Student: How does a nanobody grip a largely helical surface where oily side chains lie among acidic ones? The target is a bacterial MmcQ/YjbR family DNA-binding protein.

Target: MDDVQLERVRRLCLRFPEAWEKLSHGEPNFFTGKRVFTSFAGQYHEEGRAAIWVPAPPGDQEFLIEHQPEVFFKPPYVGHRGWVGIELERIDVEDLSDHIETAWRMIATKKLQKSYDLGEE

Starting nanobody: DVQLVESGGGLVQPGGSLRLSCAASGFTFSDIVMGWFRQAPGKEREFIGSISGADGTTFYAVSEKGRFTISRDNSKNTLYLQMNSLRPEDTAVYYCAALRLSDQRTSPPYWGQGTLVTVSS

In silico complex, binder last:
Amino acid sequence: MDDVQLERVRRLCLRFPEAWEKLSHGEPNFFTGKRVFTSFAGQYHEEGRAAIWVPAPPGDQEFLIEHQPEVFFKPPYVGHRGWVGIELERIDVEDLSDHIETAWRMIATKKLQKSYDLGEE
Amino acid sequence: DVQLVESGGGLVQPGGSLRLSCAASGFTFSDIVMGWFRQAPGKEREFIGSISGADGTTFYAVSEKGRFTISRDNSKNTLYLQMNSLRPEDTAVYYCAALRLSDQRTSPPYWGQGTLVTVSS
Repeated sequence: MDDVQLERVRRLCLRFPEAWEKLSHGEPNFFTGKRVFTSFAGQYHEEGRAAIWVPAPPGDQEFLIEHQPEVFFKPPYVGHRGWVGIELERIDVEDLSDHIETAWRMIATKKLQKSYDLGEE
Repeated sequence: DVQLVESGGGLVQPGGSLRLSCAASGFTFSDIVMGWFRQAPGKEREFIGSISGADGTTFYAVSEKGRFTISRDNSKNTLYLQMNSLRPEDTAVYYCAALRLSDQRTSPPYWGQGTLVTVSS
């Protein structure tokens, strides 16, 4: 169950330049170069539902949670920095991909982003 | 293409009033929630309030003291922020944001470029 959601997240994260994965405190984290842009949370709640935590642009966390609280939440530890948690069972793959890319673009250097944009053509 | 363009910022004396506009294009206006945020120099971006394009329901941040009113003109796809009794601490860049909720989609929010409001005696 968590393996299916983790594989979904891997596919969406590892497409980016210099993307790689490392376990931290028993959970996969996804980096672009030296910085994390997505953290997997397989044991987010007592129910064990899978989530990710992603950095978000200023204002995104509050706006998303206010209007879609069943999907978005304030994660522990990093939520005070504006990161947003995403319930993986409540979001379709295209929206999830868009949120992950937004997080990646926040974290990745402009050089990597330009390289990625040219490769997407 | 999706575009949000704020206007109406400028210099105003304390106690004055100002009306900001946000023109939205590339959306079906009834399918989105639009909101106002602001960012004072050296501070985090702060939520002011939002309005549903579907039914005009407004929501204001808990810290909002009733000096600001959010409204819309669906025929022009335009969001407004009426600001009254302005104070120097209202000096900030004011941003318009849109969140698309139609068909149970929850893409990342869209942001305008902001408009500067300066309240100075």

Tutor: It has to cover the oily parts without burying unpaired charges. All structures and outcomes here are computed predictions, untested by experiment. Numbering is sequential along each chain, with no antibody scheme. Each step edits the best nanobody so far, the baseline.

Student: Take tyrosine in place of Arg105 and alanine in place of Pro108, in the CDR3 loop. The arginine forms salt bridges with target Asp92 and Asp95; the proline rests against target Asp98 and His99. Harmful or helpful?

Tutor: Harmful, the prediction suggests. No reliable binding arrangement emerges, perhaps because charge pairing and loop stiffness are lost together.

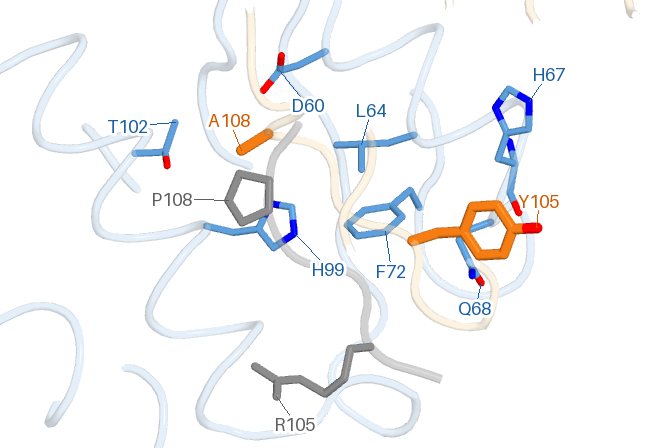
Tyr105 and Ala108 overlaid near target Gln68 and His99, with old side chains gray, new ones orange and target residues blue. Here and below, any dashes link polar atoms that lie close in one sampled model; only those that persist from model to model count as bonds in the text.

Student: Consider methionine in place of Thr106 and tyrosine in place of Ser107. Thr106 meets target Gln68 and Phe72, with backbone hydrogen bonds to Asp95 and His99; Ser107 only grazes the target. Is binding predicted to strengthen or weaken?

Tutor: To weaken, leaving the contacts uncertain. Two larger side chains may crowd the loop.

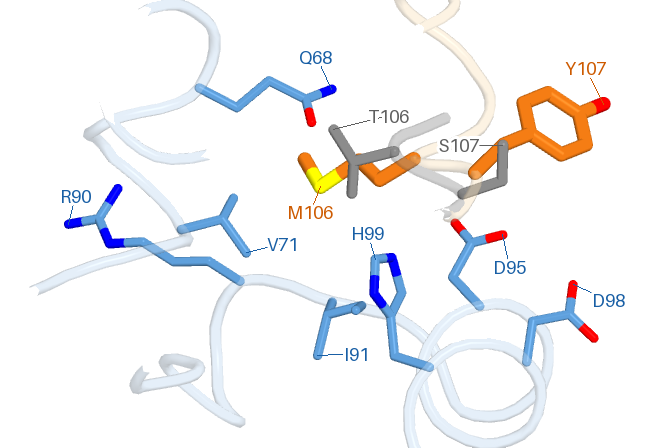
Met106 and Tyr107 near target Gln68, Asp95 and His99.

Student: How does glycine in place of Ala54, with proline in place of Ser107, fare? Ala54, in CDR2, has no lasting contact, and Ser107 brushes target Asp95 and its surroundings.

Tutor: Better in the prediction, so both edits enter the baseline. Pro107 settles against target Asp95 and may stiffen CDR3, though either edit could be responsible.

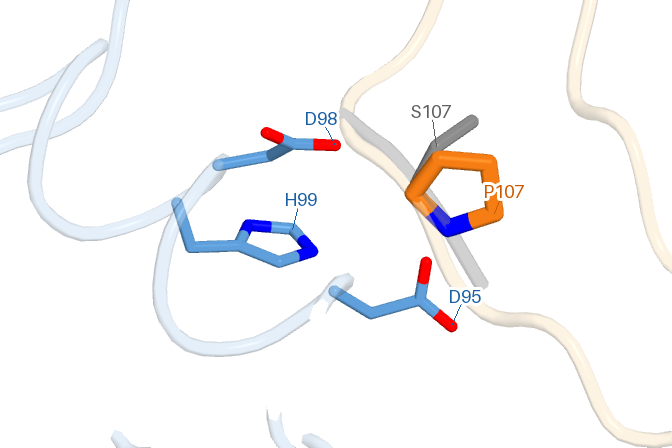
Pro107 near target Asp95, Asp98 and His99.

Student: Is methionine in place of Ala98, with glutamine in place of Leu99, harmful or helpful? In CDR3, Ala98 skims target Phe63, while Leu99 covers Phe63, Leu64 and His67.

Tutor: Very harmful, apparently, with no dependable fit predicted. A polar amide probably suits that oily patch poorly, and methionine may add crowding.

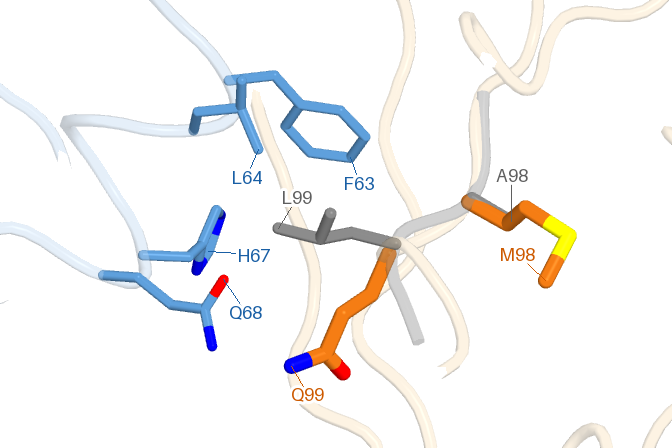
Met98 and Gln99 overlaid near target Phe63, Leu64 and His67.

Student: Would threonine in place of Leu101, a CDR3 residue touching target Gln68, strengthen or weaken predicted binding?

Tutor: Weaken it greatly, and the placement becomes unclear. The old contact alone doesn't explain so large an effect.

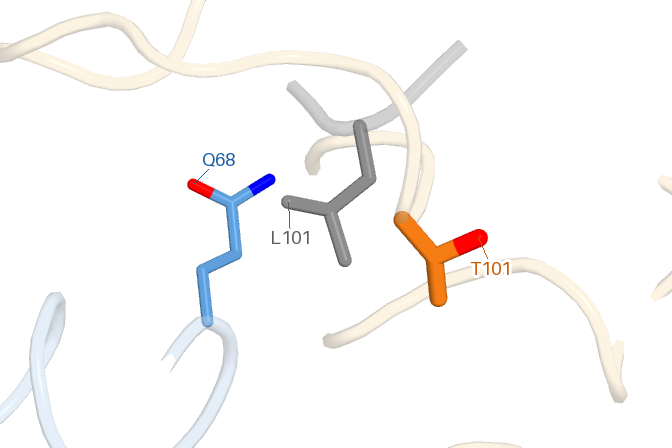
Thr101 beside target Gln68.

Student: How does glycine in place of Gln104 fare? This CDR3 glutamine hardly reaches target Asp95.

Tutor: It is predicted to fare better and is kept. Gly104 makes no steady contact, but neighboring Arg105 gains a salt bridge to target Glu94. Glycine may let the loop turn more easily.

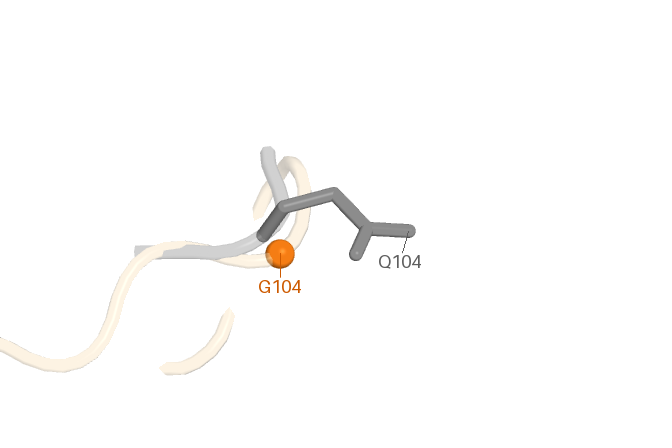
Glycine in place of the binder's Gln104.

Student: Take leucine in place of both Ser50 and Ala97. The CDR2 serine hydrogen-bonds to target His67, and the CDR3 alanine touches target Phe63. Harmful or helpful?

Tutor: Severely harmful, as modelled, with no convincing complex. There may be too little room for leucine at one or both positions.

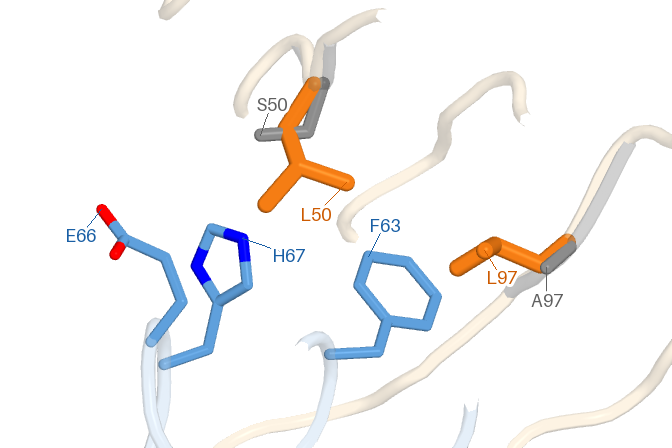
Leu50 and Leu97 overlaid near target Phe63, Glu66 and His67.

Student: What about aspartate in place of Leu101 and valine in place of Thr106? Both old residues touch target Gln68, and Thr106 also meets Phe72, Asp95 and His99. Stronger or weaker?

Tutor: Predicted binding is far weaker, and the contacts are unresolved. Aspartate brings negative charge toward an acidic surface, while valine removes a hydroxyl; either might hurt.

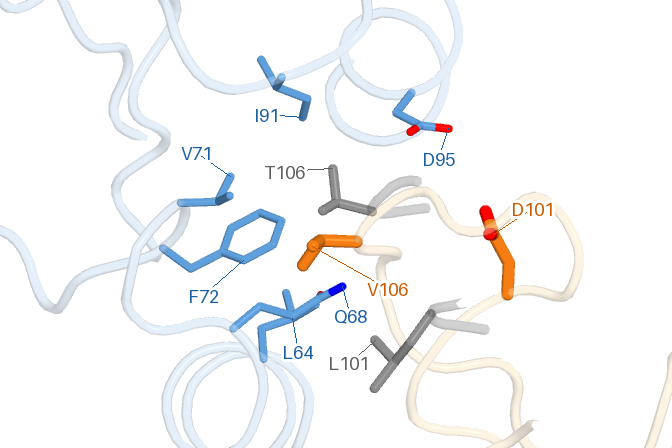
Asp101 and Val106 overlaid near target Gln68, Phe72 and Asp95.

Student: How does serine in place of Leu99, with histidine in place of Arg105, compare? Leu99 covers the target's Phe63 patch, and Arg105 pairs with target Glu94 and Asp95.

Tutor: It is predicted to fare much worse, with no clear docking. Serine offers little oily surface and histidine is mostly neutral, so both kinds of contact probably suffer.

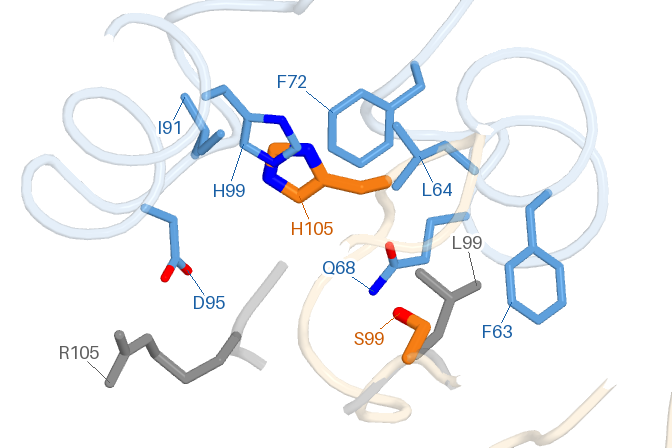
Ser99 and His105 overlaid near target Phe63, Leu64 and Asp95.

Student: Is tyrosine in place of both Ala97 and Pro108 harmful or helpful? Ala97 sits against target Phe63, and Pro108 against target Asp98 and His99.

Tutor: Very harmful, it appears, and the predicted arrangement is unreliable. Large aromatic rings may not fit where compact residues sit.

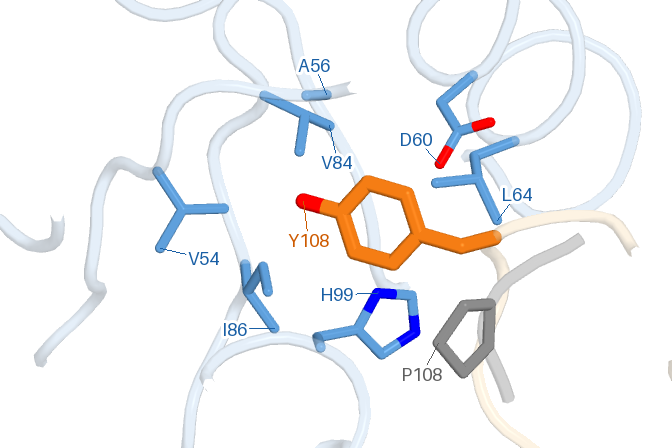
Tyr108 overlaid near target Asp60, Leu64 and His99.

Student: Now take serine in place of Thr57 and threonine in place of Leu101. Thr57, in CDR2, has no stable contact; Leu101 touches target Gln68. Does predicted binding strengthen or weaken?

Tutor: It strengthens, and both edits join the baseline. Ser57 still lacks a steady partner, and Thr101 keeps the Gln68 contact. Since the same threonine does badly in the earlier step, its effect seems to depend on context, here Ser57 and Gly104. The contacts don't show why.

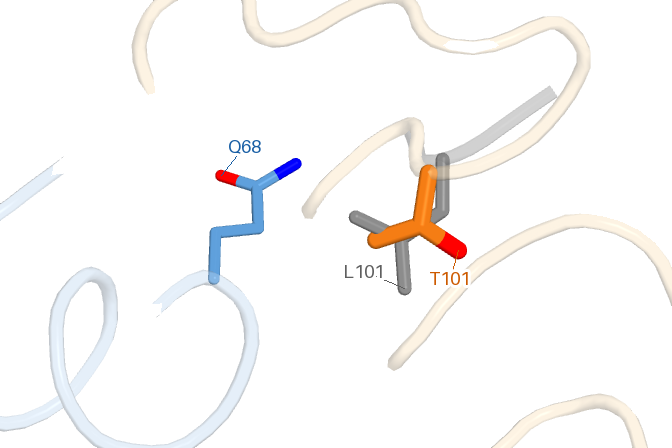
Thr101 next to target Gln68.

Student: How does alanine in place of Ser102, with valine in place of Thr106, fare? Ser102 has no regular contact, while Thr106 lies against target Gln68, Val71 and Phe72 and retains its backbone hydrogen bonds.

Tutor: Far worse, by prediction, with no settled fit. Valine is about threonine's size, so the hydroxyl may matter, but neither valine variant isolates that edit.

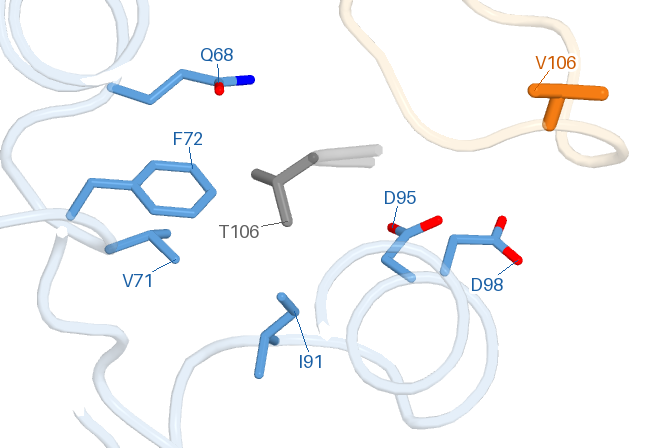
Val106 overlaid near target Gln68, Val71 and Phe72.

Student: Consider asparagine in place of both Arg105 and Pro108. Arg105 now pairs with target Asp92, Glu94 and Asp95; Pro108 still meets target Asp98 and His99. Harmful or helpful?

Tutor: Predicted to be very harmful, with no trustworthy contacts. Asparagine cannot form those salt bridges, and losing proline may loosen the loop.

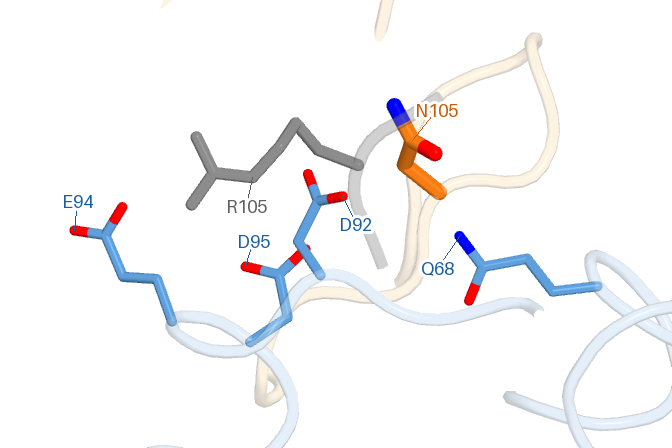
Asn105 overlaid near target Asp92, Glu94 and Asp95.

Student: Is leucine in place of Val33 expected to strengthen or weaken binding? This CDR1 valine nestles against target Phe63 and His67.

Tutor: To weaken it sharply, leaving the placement in doubt. Both side chains are oily, so size or shape is the likely problem.

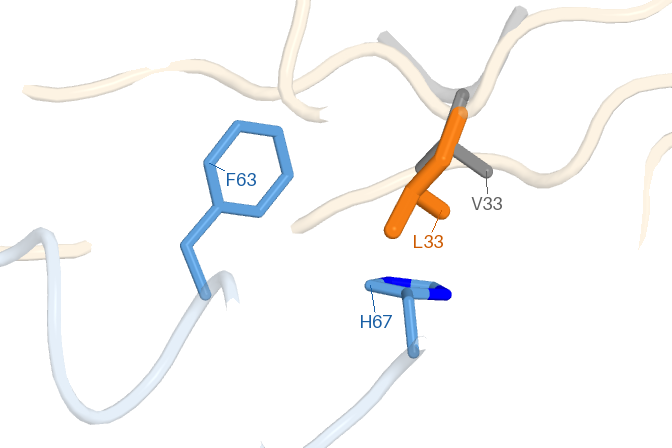
Leu33 overlaid near target Phe63 and His67.

Student: How does glycine in place of Ser50, with glutamine in place of Pro109, fare? Ser50 touches target Phe63 and hydrogen-bonds to His67; Pro109, in CDR3, lies on target Asp60, Phe63 and Leu64.

Tutor: Better, as predicted, and both are kept. The nanobody shifts: Gly50 has no steady contact, and Gln109 just grazes target Asp98. Binder Ser52 now hydrogen-bonds to target His67, and binder Phe47 gains target Gly59 and Glu66. Meanwhile, Ala97 leaves target Phe63, and Leu99 leaves target Leu64 and His67. The new seating may fit better overall, but neither edit can be credited alone.

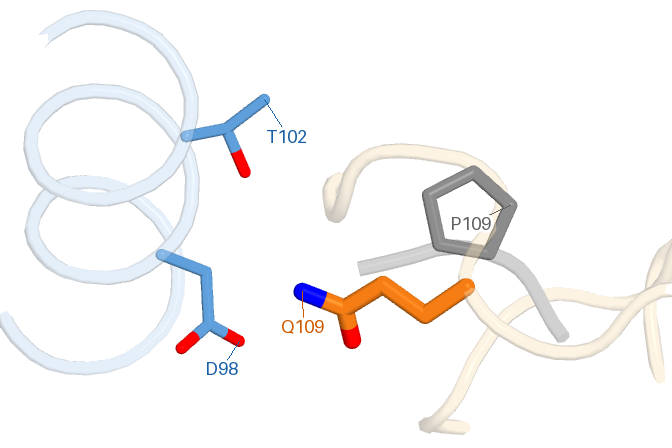
Gln109 near target Asp98 and Thr102, with the old binder laid onto the new pose.

Student: Is histidine in place of Val33, which still touches target Phe63 and His67, harmful or helpful?

Tutor: Very harmful, apparently, with no secure fit predicted. Histidine and leucine are both larger than valine, which suggests a tight space.

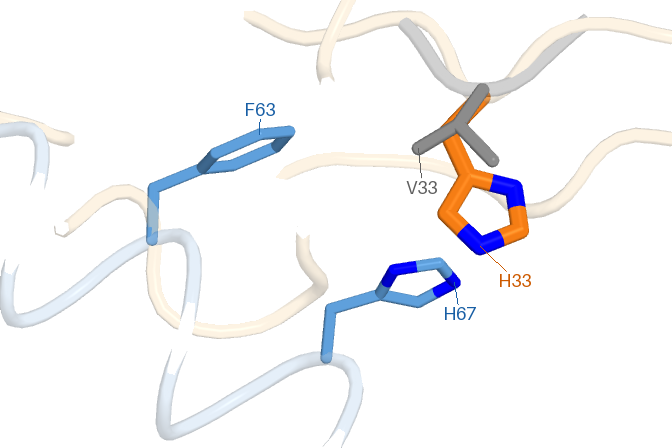
His33 overlaid near target Phe63 and His67.

Student: Which design comes out best overall?

Tutor: The baseline carrying Gly50, Gly54, Ser57, Thr101, Gly104, Pro107 and Gln109. It is predicted to be far better than the start, with a confidently modelled interface.

Its sequence: DVQLVESGGGLVQPGGSLRLSCAASGFTFSDIVMGWFRQAPGKEREFIGGISGGDGSTFYAVSEKGRFTISRDNSKNTLYLQMNSLRPEDTAVYYCAALRTSDGRTPPQYWGQGTLVTVSS

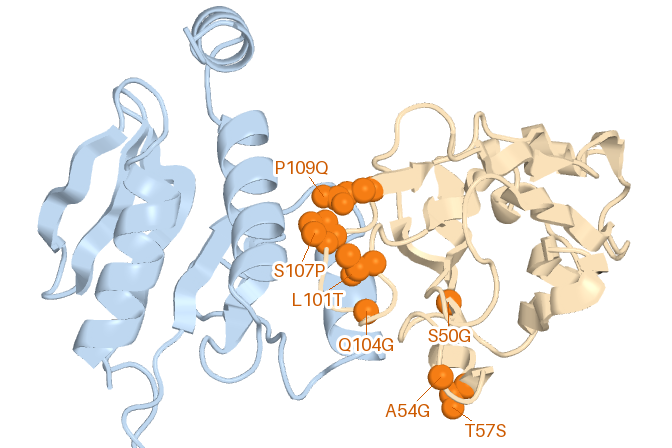
The final complex, with the target pale blue, the binder pale orange and edited side chains as orange spheres.

Student: So what does this target want from a binder?

Tutor: The predictions favor a close, oily cover for target Phe63, supplied by binder Val33, Phe37, Phe47, Phe59, Leu99 and Pro108, with Ser52 hydrogen-bonding to target His67. Around it they favor positive charge: binder Arg45 pairs with target Asp60, and binder Arg100 with target Asp98.

In CDR3 they favor a flexible Gly104 followed by Arg105, Thr106 and two prolines, although only the glycine is tested alone. In the final arrangement, Arg105 lies along target Gln68, Val71, Ile91 and Asp95 without its earlier salt bridges, Thr106 meets target Asp95, and Pro107 covers target Asp98 and His99.

They disfavor enlarging binder Val33. Less certainly, because those edits come in pairs, they disfavor bulk at binder positions 50 and 97, polar residues at 99, and replacing Arg105, Thr106 or Pro108.